Researcher: The surface this binder covers is arginine-rich, built mostly from helix and strand, with a couple of loop residues at its edges. It belongs to a putative HTH-type transcriptional regulator from Archaea, and the binder is a 69-residue minibinder.
The target's sequence is: MTSGFLDDKFYEELAEFCKGQANPKRLKILHLLSDGEKTVGEISRMLGIPQANISQHLGYMRRAGVVKARRVGSTVYYSVADSRISEACGLISQVVADRIGITVREKAR
The starting binder, our first baseline, is: QDEDIENLDLLGYLPILYKLLNEFEKDGSVSESEVRYVRRVFRRAYRKAETEDDRIELDAAYEIFEQLI

Predicted complex (target, then binder):
């Protein structure tokens, strides 16, 4: 295996990891988690999406390695599994915003 | 959309549980018979859980259930 090209199994794993994020609701969830851990209830209120739907997406994201779960008593808190996931998503989001003519940071002011 | 989630659920019971939980949350009410049914499905799912990851996922669904009743 050369340093400039990884084997096929790596790209299969990378594709599965990306599928863990490739959904409008999951991208919104990931964005909300970029500044800290949250419960299902918090995410549900912030997005206006039912808790059961949010919880199901989080389960999928956890199995894909995109988020991690921490149990405290009867409550489960979710966070991004690695801050680099948030950073990469932010860069990709900027590319998309540029393509469709939206200025993300300057538009709010 | 949510099709990706269903394709990855290996327990078989999680799609059933989440369908019921989504319906309960949407309707805003749960009858006593519905509660007993969902508890029975959870019991079966927990008996089938083979890994800690399976149990963590069931616990997350159960937390939602407890908040709805």
How does that baseline sit on the target?

Modeller: Two binder helices do the work. On helix 1, Tyr18 rests against the target's Ala52, Ser55 and Gln56, while Asn22 and Glu25 hydrogen-bond to the target's backbone around Gln51 to Asn53. On helix 3, Glu57 forms salt bridges with the target's Arg62 and Arg63, Asp59 pairs with its Arg71, and Ile64 lies on Gln51, Ala52 and Ser55. Everything here, structures and rankings alike, is computed; no experiment stands behind any of it.

Researcher: Start on helix 3. If we introduce A60F, should we expect the binder to improve?

Modeller: No, a decline is predicted, so the baseline stays. Ala60 only grazes the target's Ser55 and Tyr78. With phenylalanine there, the model no longer settles on a trustworthy placement against the target. Phenylalanine is far bulkier than alanine, so crowding is a plausible reason.

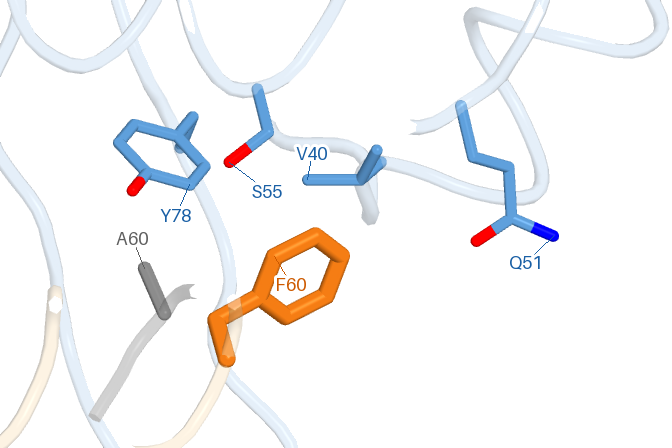
A60F in close-up, with the old side chain gray, the new one orange, and the target's Val40, Gln51, Ser55 and Tyr78 blue. Dashes in these pictures mark polar contacts in a single prediction; the discussion ignores those that don't recur across predictions.

Researcher: Over to helix 1. Is E25D favourable or unfavourable for binding?

Modeller: Unfavourable, by prediction, and the baseline is unchanged. Glu25 lies against the target's Pro50 and Gln51, and its side chain hydrogen-bonds to the backbone of Gln51 and Ala52. The aspartate variant has no reliable pose. The charge is the same but the side chain is shorter, so lost reach is the likely problem.

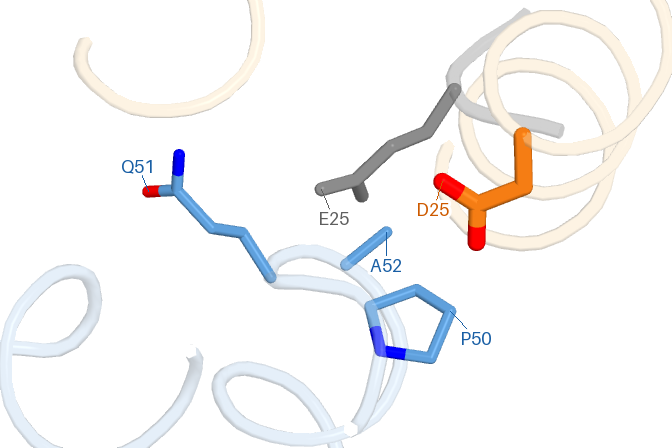
E25D, with the variant laid onto the earlier design's pose, beside the target's Pro50, Gln51 and Ala52.

Researcher: If E63S, on helix 3, were adopted, would it be worth keeping?

Modeller: Not especially; predicted binding barely changes, and glutamate stays in the baseline. Glu63 just brushes the target's Ser74, Thr75 and Val76. Serine swaps that loose contact for a side-chain hydrogen bond to the backbone of Ser74. One polar contact at this spot doesn't seem to be enough to shift the ranking.

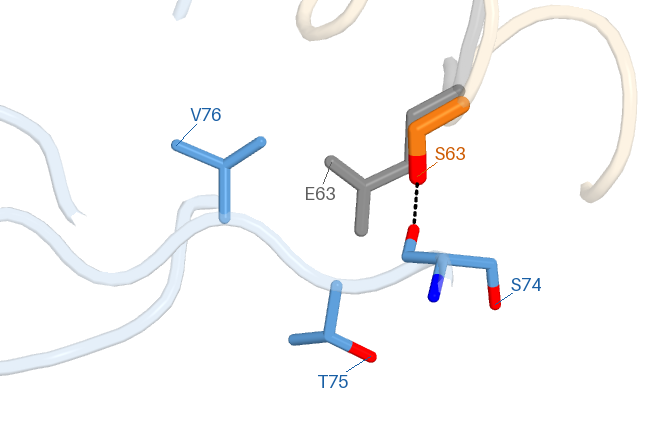
E63S in close-up, with the target's Ser74, Thr75 and Val76.

Researcher: Should we expect improvement from L21W, on helix 1?

Modeller: No, the variant is expected to be worse, and it's set aside. Leu21 has only a slight contact with the target's Ala52. Once tryptophan replaces it, the predicted complex has no dependable arrangement. The extra bulk probably doesn't fit where leucine has so little contact to begin with.

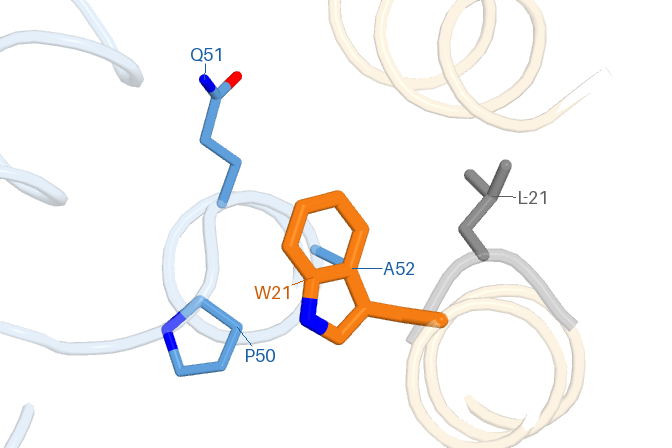
L21W in close-up, with the target's Pro50, Gln51 and Ala52.

Researcher: Now Tyr18, also on helix 1. Is Y18R favourable or unfavourable?

Modeller: Unfavourable, according to the predictions; tyrosine stays. It covers the target's Ala52, Ser55 and Gln56 and hydrogen-bonds to Ser55. Arginine gives no pose the model can vouch for. The swap replaces an aromatic ring with a flexible, charged chain, and losing the ring may be what hurts.

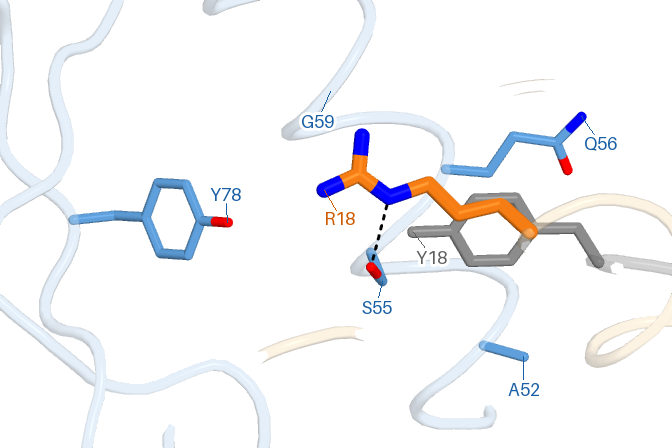
Y18R in close-up, with the target's Ala52, Ser55, Gln56, Gly59 and Tyr78.

Researcher: What about an uncharged side chain there? If Y18Q were adopted, would it be worth keeping?

Modeller: No, predicted binding declines with this one too, and the baseline holds. The same tyrosine contacts are at stake, and again the variant's placement is unreliable. Glutamine is polar and carries no charge, so charge alone can't account for both results. What arginine and glutamine share is the missing aromatic ring.

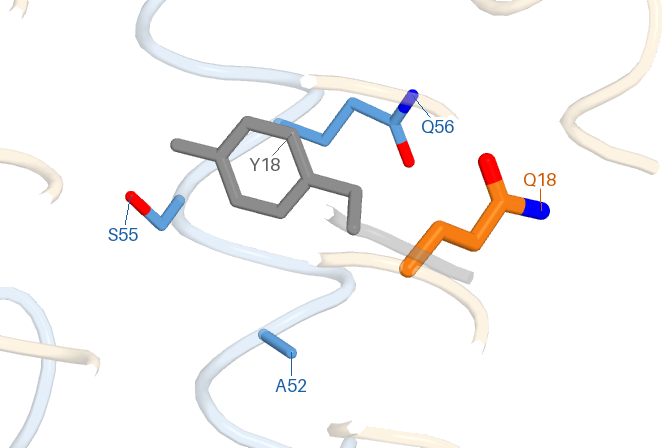
Y18Q, with the variant laid onto the earlier design's pose, beside the target's Ala52, Ser55 and Gln56.

Researcher: Ile5 sits in a loop before helix 1. Would I5F be expected to improve the binder?

Modeller: No meaningful change is expected, so isoleucine remains. Ile5 has no lasting contact with the target, whereas Phe5 lies against the target's Gln56. That's a new contact without a predicted benefit, perhaps because a greasy ring gains little from a polar partner.

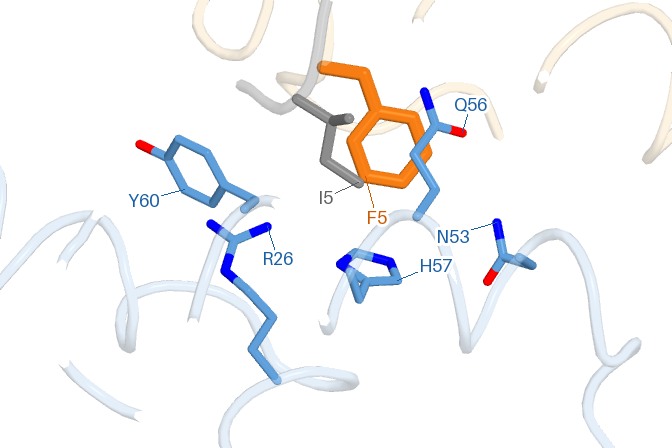
I5F in close-up, with the target's Arg26, Asn53, Gln56, His57 and Tyr60.

Researcher: Is I56W, on helix 3, favourable or unfavourable?

Modeller: Neither; it looks neutral in the predictions, and the baseline keeps isoleucine. Ile56 lightly touches the target's Arg62 and Arg71, while Trp56 spreads over Arg62, Ala69 and Val76. Other contacts move as well. The binder's Asp2 reaches the target's Lys25 and His57, and Leu10 meets Arg63. Against that, Asn22 loses its contacts with Ala52 and the backbone of Asn53, and Glu57 loses its salt bridge with Arg62. The gains and losses may roughly cancel.

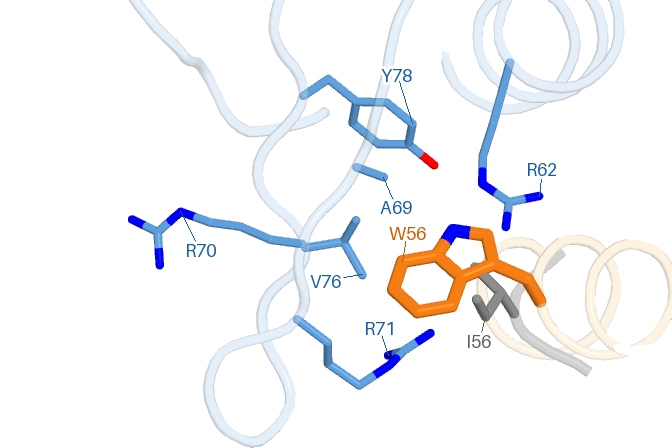
I56W in close-up, with the target's Arg62, Ala69, Arg70, Arg71, Val76 and Tyr78.

Researcher: Next to Ala60 is Ala61. Would A61Y be worth keeping?

Modeller: Not especially; the predicted ranking is about level, and alanine stays. Ala61 makes slight contact with the target's Ser55. Tyr61 covers Ser55 and hydrogen-bonds to the backbone of Gln56. Meanwhile the binder's Tyr18 shifts from Ser55 towards Asn53, Asn22 gives up its contacts with Ala52 and the backbone of Asn53, and Asp54 gains a salt bridge with Arg62. The new tyrosine may simply be trading places with contacts helix 1 already made.

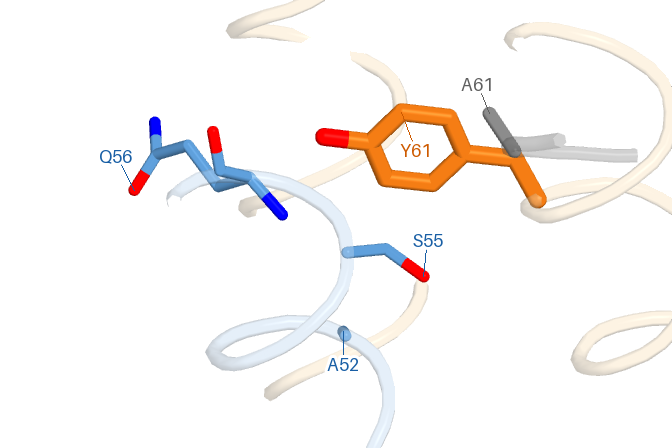
A61Y in close-up, with the target's Ala52, Ser55 and Gln56.

Researcher: Back to position 25. Should we expect E25Q to improve the binder?

Modeller: No, little change is predicted, and glutamate is retained. Gln25 keeps the hydrogen bonds to the backbone of the target's Gln51 and Ala52, though it no longer lies against Pro50 and Gln51. Elsewhere, Tyr18 hydrogen-bonds to the backbone of Ser55, and Asp54 pairs with Arg62. Glutamine matches glutamate in length and stays polar, which suggests that the negative charge itself isn't essential here.

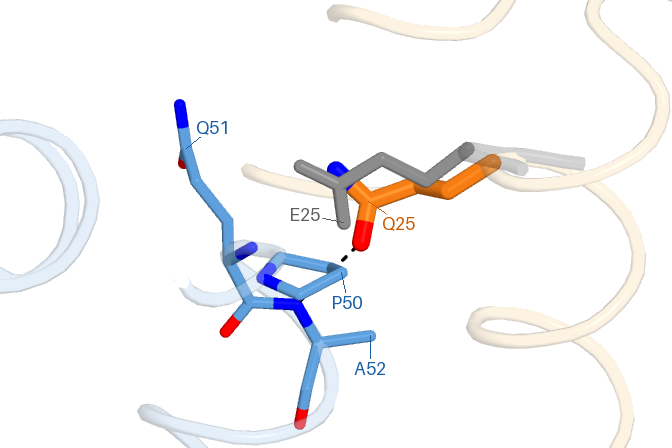
E25Q in close-up, with the target's Pro50, Gln51 and Ala52.

Researcher: And with the charge reversed, is E25K favourable or unfavourable?

Modeller: Unfavourable, as predicted, so Glu25 remains in the baseline. The contacts with Pro50 and Gln51 and the backbone hydrogen bonds are the ones at risk, and the lysine variant has no pose worth trusting. Lysine is long enough, so its positive charge is the likelier fault.

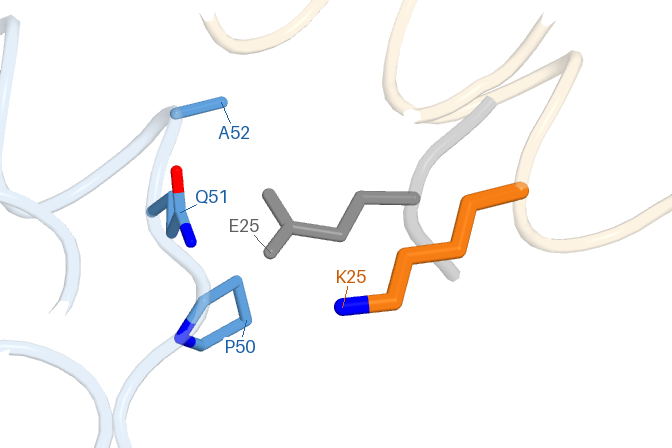
E25K in close-up, with the target's Pro50, Gln51 and Ala52.

Researcher: Position 63 still holds glutamate. If E63K were adopted, would it be worth keeping?

Modeller: Yes, predicted binding improves by a large margin, and Lys63 is carried into a new baseline. Glu63 only brushes the target's Ser74, Thr75 and Val76; the lysine side chain hydrogen-bonds to the backbone of Ser74. In addition, the binder's Leu14 now rests on Arg63 and Asp54 pairs with Arg62. These contacts don't fully explain so large a gain: serine makes the same bond to Ser74, and the Asp54 salt bridge also appears in variants that stay level.

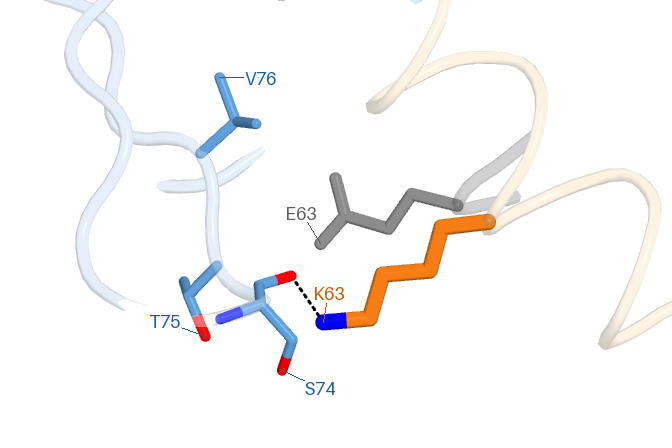
E63K in close-up, with the target's Ser74, Thr75 and Val76.

Researcher: With lysine in place, should we expect Q67R, further along helix 3, to improve things?

Modeller: No, it's predicted to perform about the same, and glutamine stays. In this baseline Gln67 makes only marginal contact with the target's Gln51, and so does Arg67. The swap adds a positive charge but no new contact, which fits the flat result.

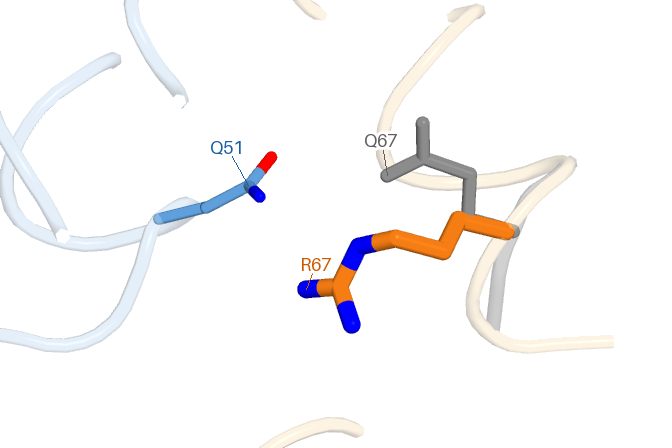
Q67R in close-up, with the target's Gln51.

Researcher: Glu57 faces two arginines. Is E57D favourable or unfavourable?

Modeller: Unfavourable, the predictions say, and Glu57 stays. Asp57 still forms salt bridges with the target's Arg62 and Arg63, but it loses glutamate's contact with Gly59. Around it, Leu11 and Leu14 come off Arg63, and Asp54 loses its pairing with Arg62. New contacts from Ile5 to Gln56 and His57, and from Leu8 to Tyr60, don't make up for this. The shorter acid probably holds the same charge in a less useful place.

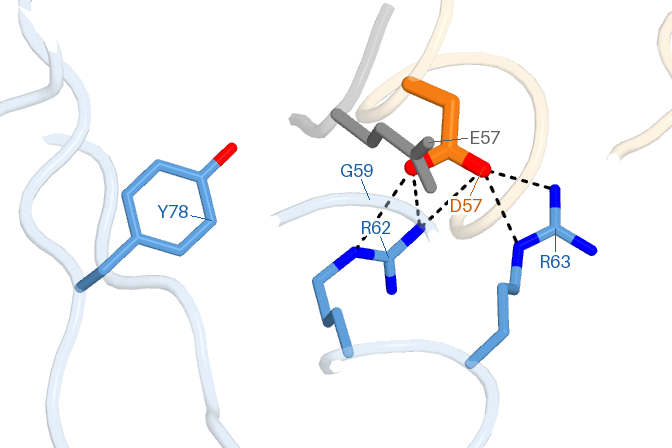
E57D in close-up, with the target's Gly59, Arg62, Arg63 and Tyr78.

Researcher: Asp53 is also on helix 3, near the same arginine. Would D53G be worth keeping?

Modeller: Yes, predicted binding improves, and Gly53 joins Lys63 in the baseline. Asp53 has only glancing contact with the target's Arg62 and Ala69. Gly53 hydrogen-bonds to Arg62 through its own backbone. Removing the side chain may let the backbone come close enough to do that.

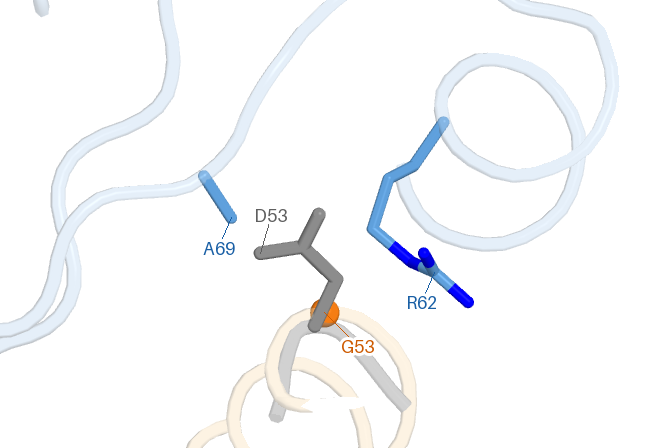
D53G in close-up, with the target's Arg62 and Ala69.

Researcher: Leu11, on helix 1, rests on the target's Arg63. If we introduce L11E, should we expect an improvement?

Modeller: Yes, an improvement is expected, and Glu11 is carried forward with Gly53 and Lys63. Oddly, the leucine's contact with Arg63 disappears and glutamate makes no lasting contact of its own, so the contacts don't explain the result. A negative charge near so many arginines could still help at a distance, but that's only an inference.

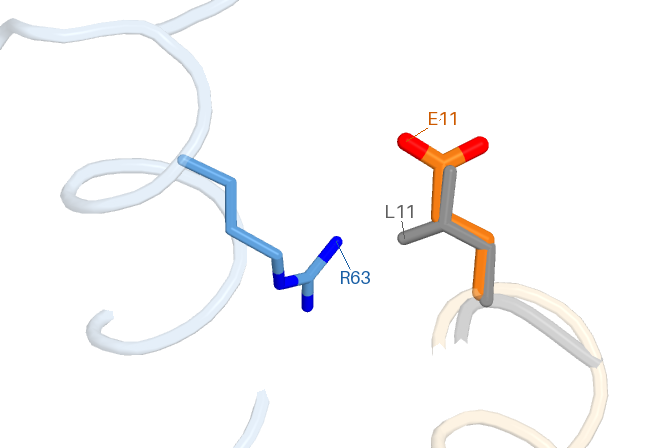
L11E in close-up, with the target's Arg63.

Researcher: Let's revisit position 63 in this baseline. Is K63S favourable or unfavourable?

Modeller: Neither; the predicted ranking hardly moves, and lysine stays. Lys63 hydrogen-bonds to the backbone of the target's Ser74, while Ser63 has no lasting contact. The bond can therefore go without a clear predicted cost, so it probably isn't what holds this baseline together.

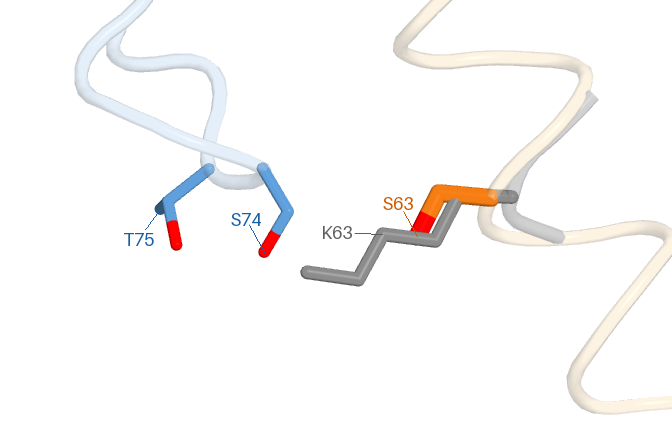
K63S in close-up, with the target's Ser74 and Thr75.

Researcher: And if the positive charge is kept, as in K63R, is the swap worth adopting?

Modeller: Not especially; predicted binding is about equal, and Lys63 remains. Arg63 on the binder makes only slight contact with the target's Ser74, without lysine's hydrogen bond to the backbone. Both side chains are long and positively charged, which may be why they rank alike.

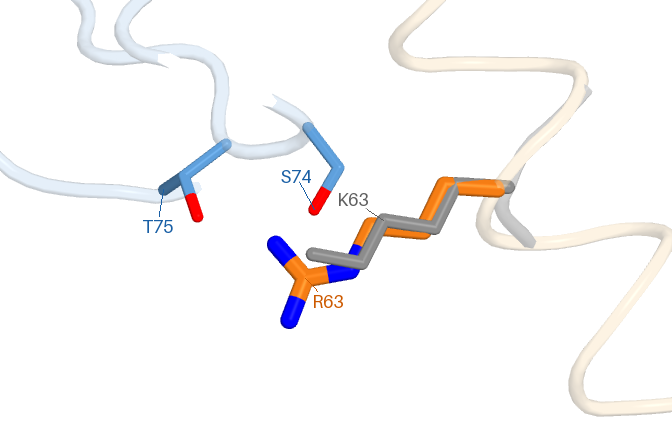
K63R in close-up, with the target's Ser74 and Thr75.

Researcher: Which design comes out best overall, then?

Modeller: The baseline carrying E63K, D53G and L11E, which is predicted to be far better than the starting binder.
Its sequence is: QDEDIENLDLEGYLPILYKLLNEFEKDGSVSESEVRYVRRVFRRAYRKAETEGDRIELDAAYKIFEQLI
In its modelled complex, Tyr18, Asn22 and Glu25 hold the target's stretch from Pro50 to Gln56. Gly53, Asp54 and Glu57 gather around Arg62, with Glu57 also pairing with Arg63. Asp59 pairs with Arg71, Ile56 covers the strand residues Ala69, Arg70, Arg71 and Val76, and Lys63 bonds to the backbone of Ser74.

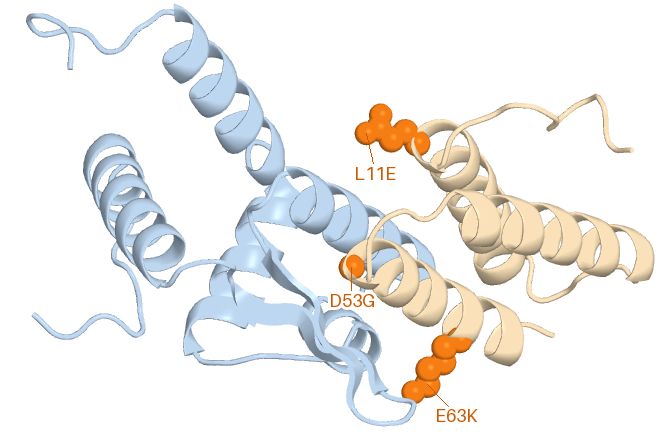
The whole final complex, with the target pale blue, the binder pale orange, and the side chains that differ from the start shown as orange spheres.

Researcher: So what does this target want from a binder?

Modeller: On helix 1, the predictions favor an aromatic side chain at position 18, since both arginine and glutamine fare worse than tyrosine. Position 25 wants a polar side chain of glutamate's length that can bond to the backbone of the target's Gln51 and Ala52. Glutamine serves about as well there, but aspartate is too short and lysine brings the wrong charge. Glutamate is favored over leucine at 11, for reasons the contacts leave open.

On helix 3, position 57 needs glutamate rather than aspartate, even though both can pair with the arginines. Asp54 and Asp59 also pair with arginines in the final model, but neither has been varied, so their importance is inferred. Glycine is favored over aspartate at 53. At 63, lysine ranks far above glutamate in the starting design, yet serine matches glutamate there and matches lysine in the later baseline. That leaves the preference for lysine real but unexplained, and arginine does about as well.

What to avoid is bulk where the helices already sit close, as with phenylalanine at 60 or tryptophan at 21. Bulk isn't always harmful, since 5, 56 and 61 accept larger aromatics, but they bring no predicted gain. Extra contacts alone are a poor guide: several variants add them and stay level, while L11E loses one and is still predicted to improve.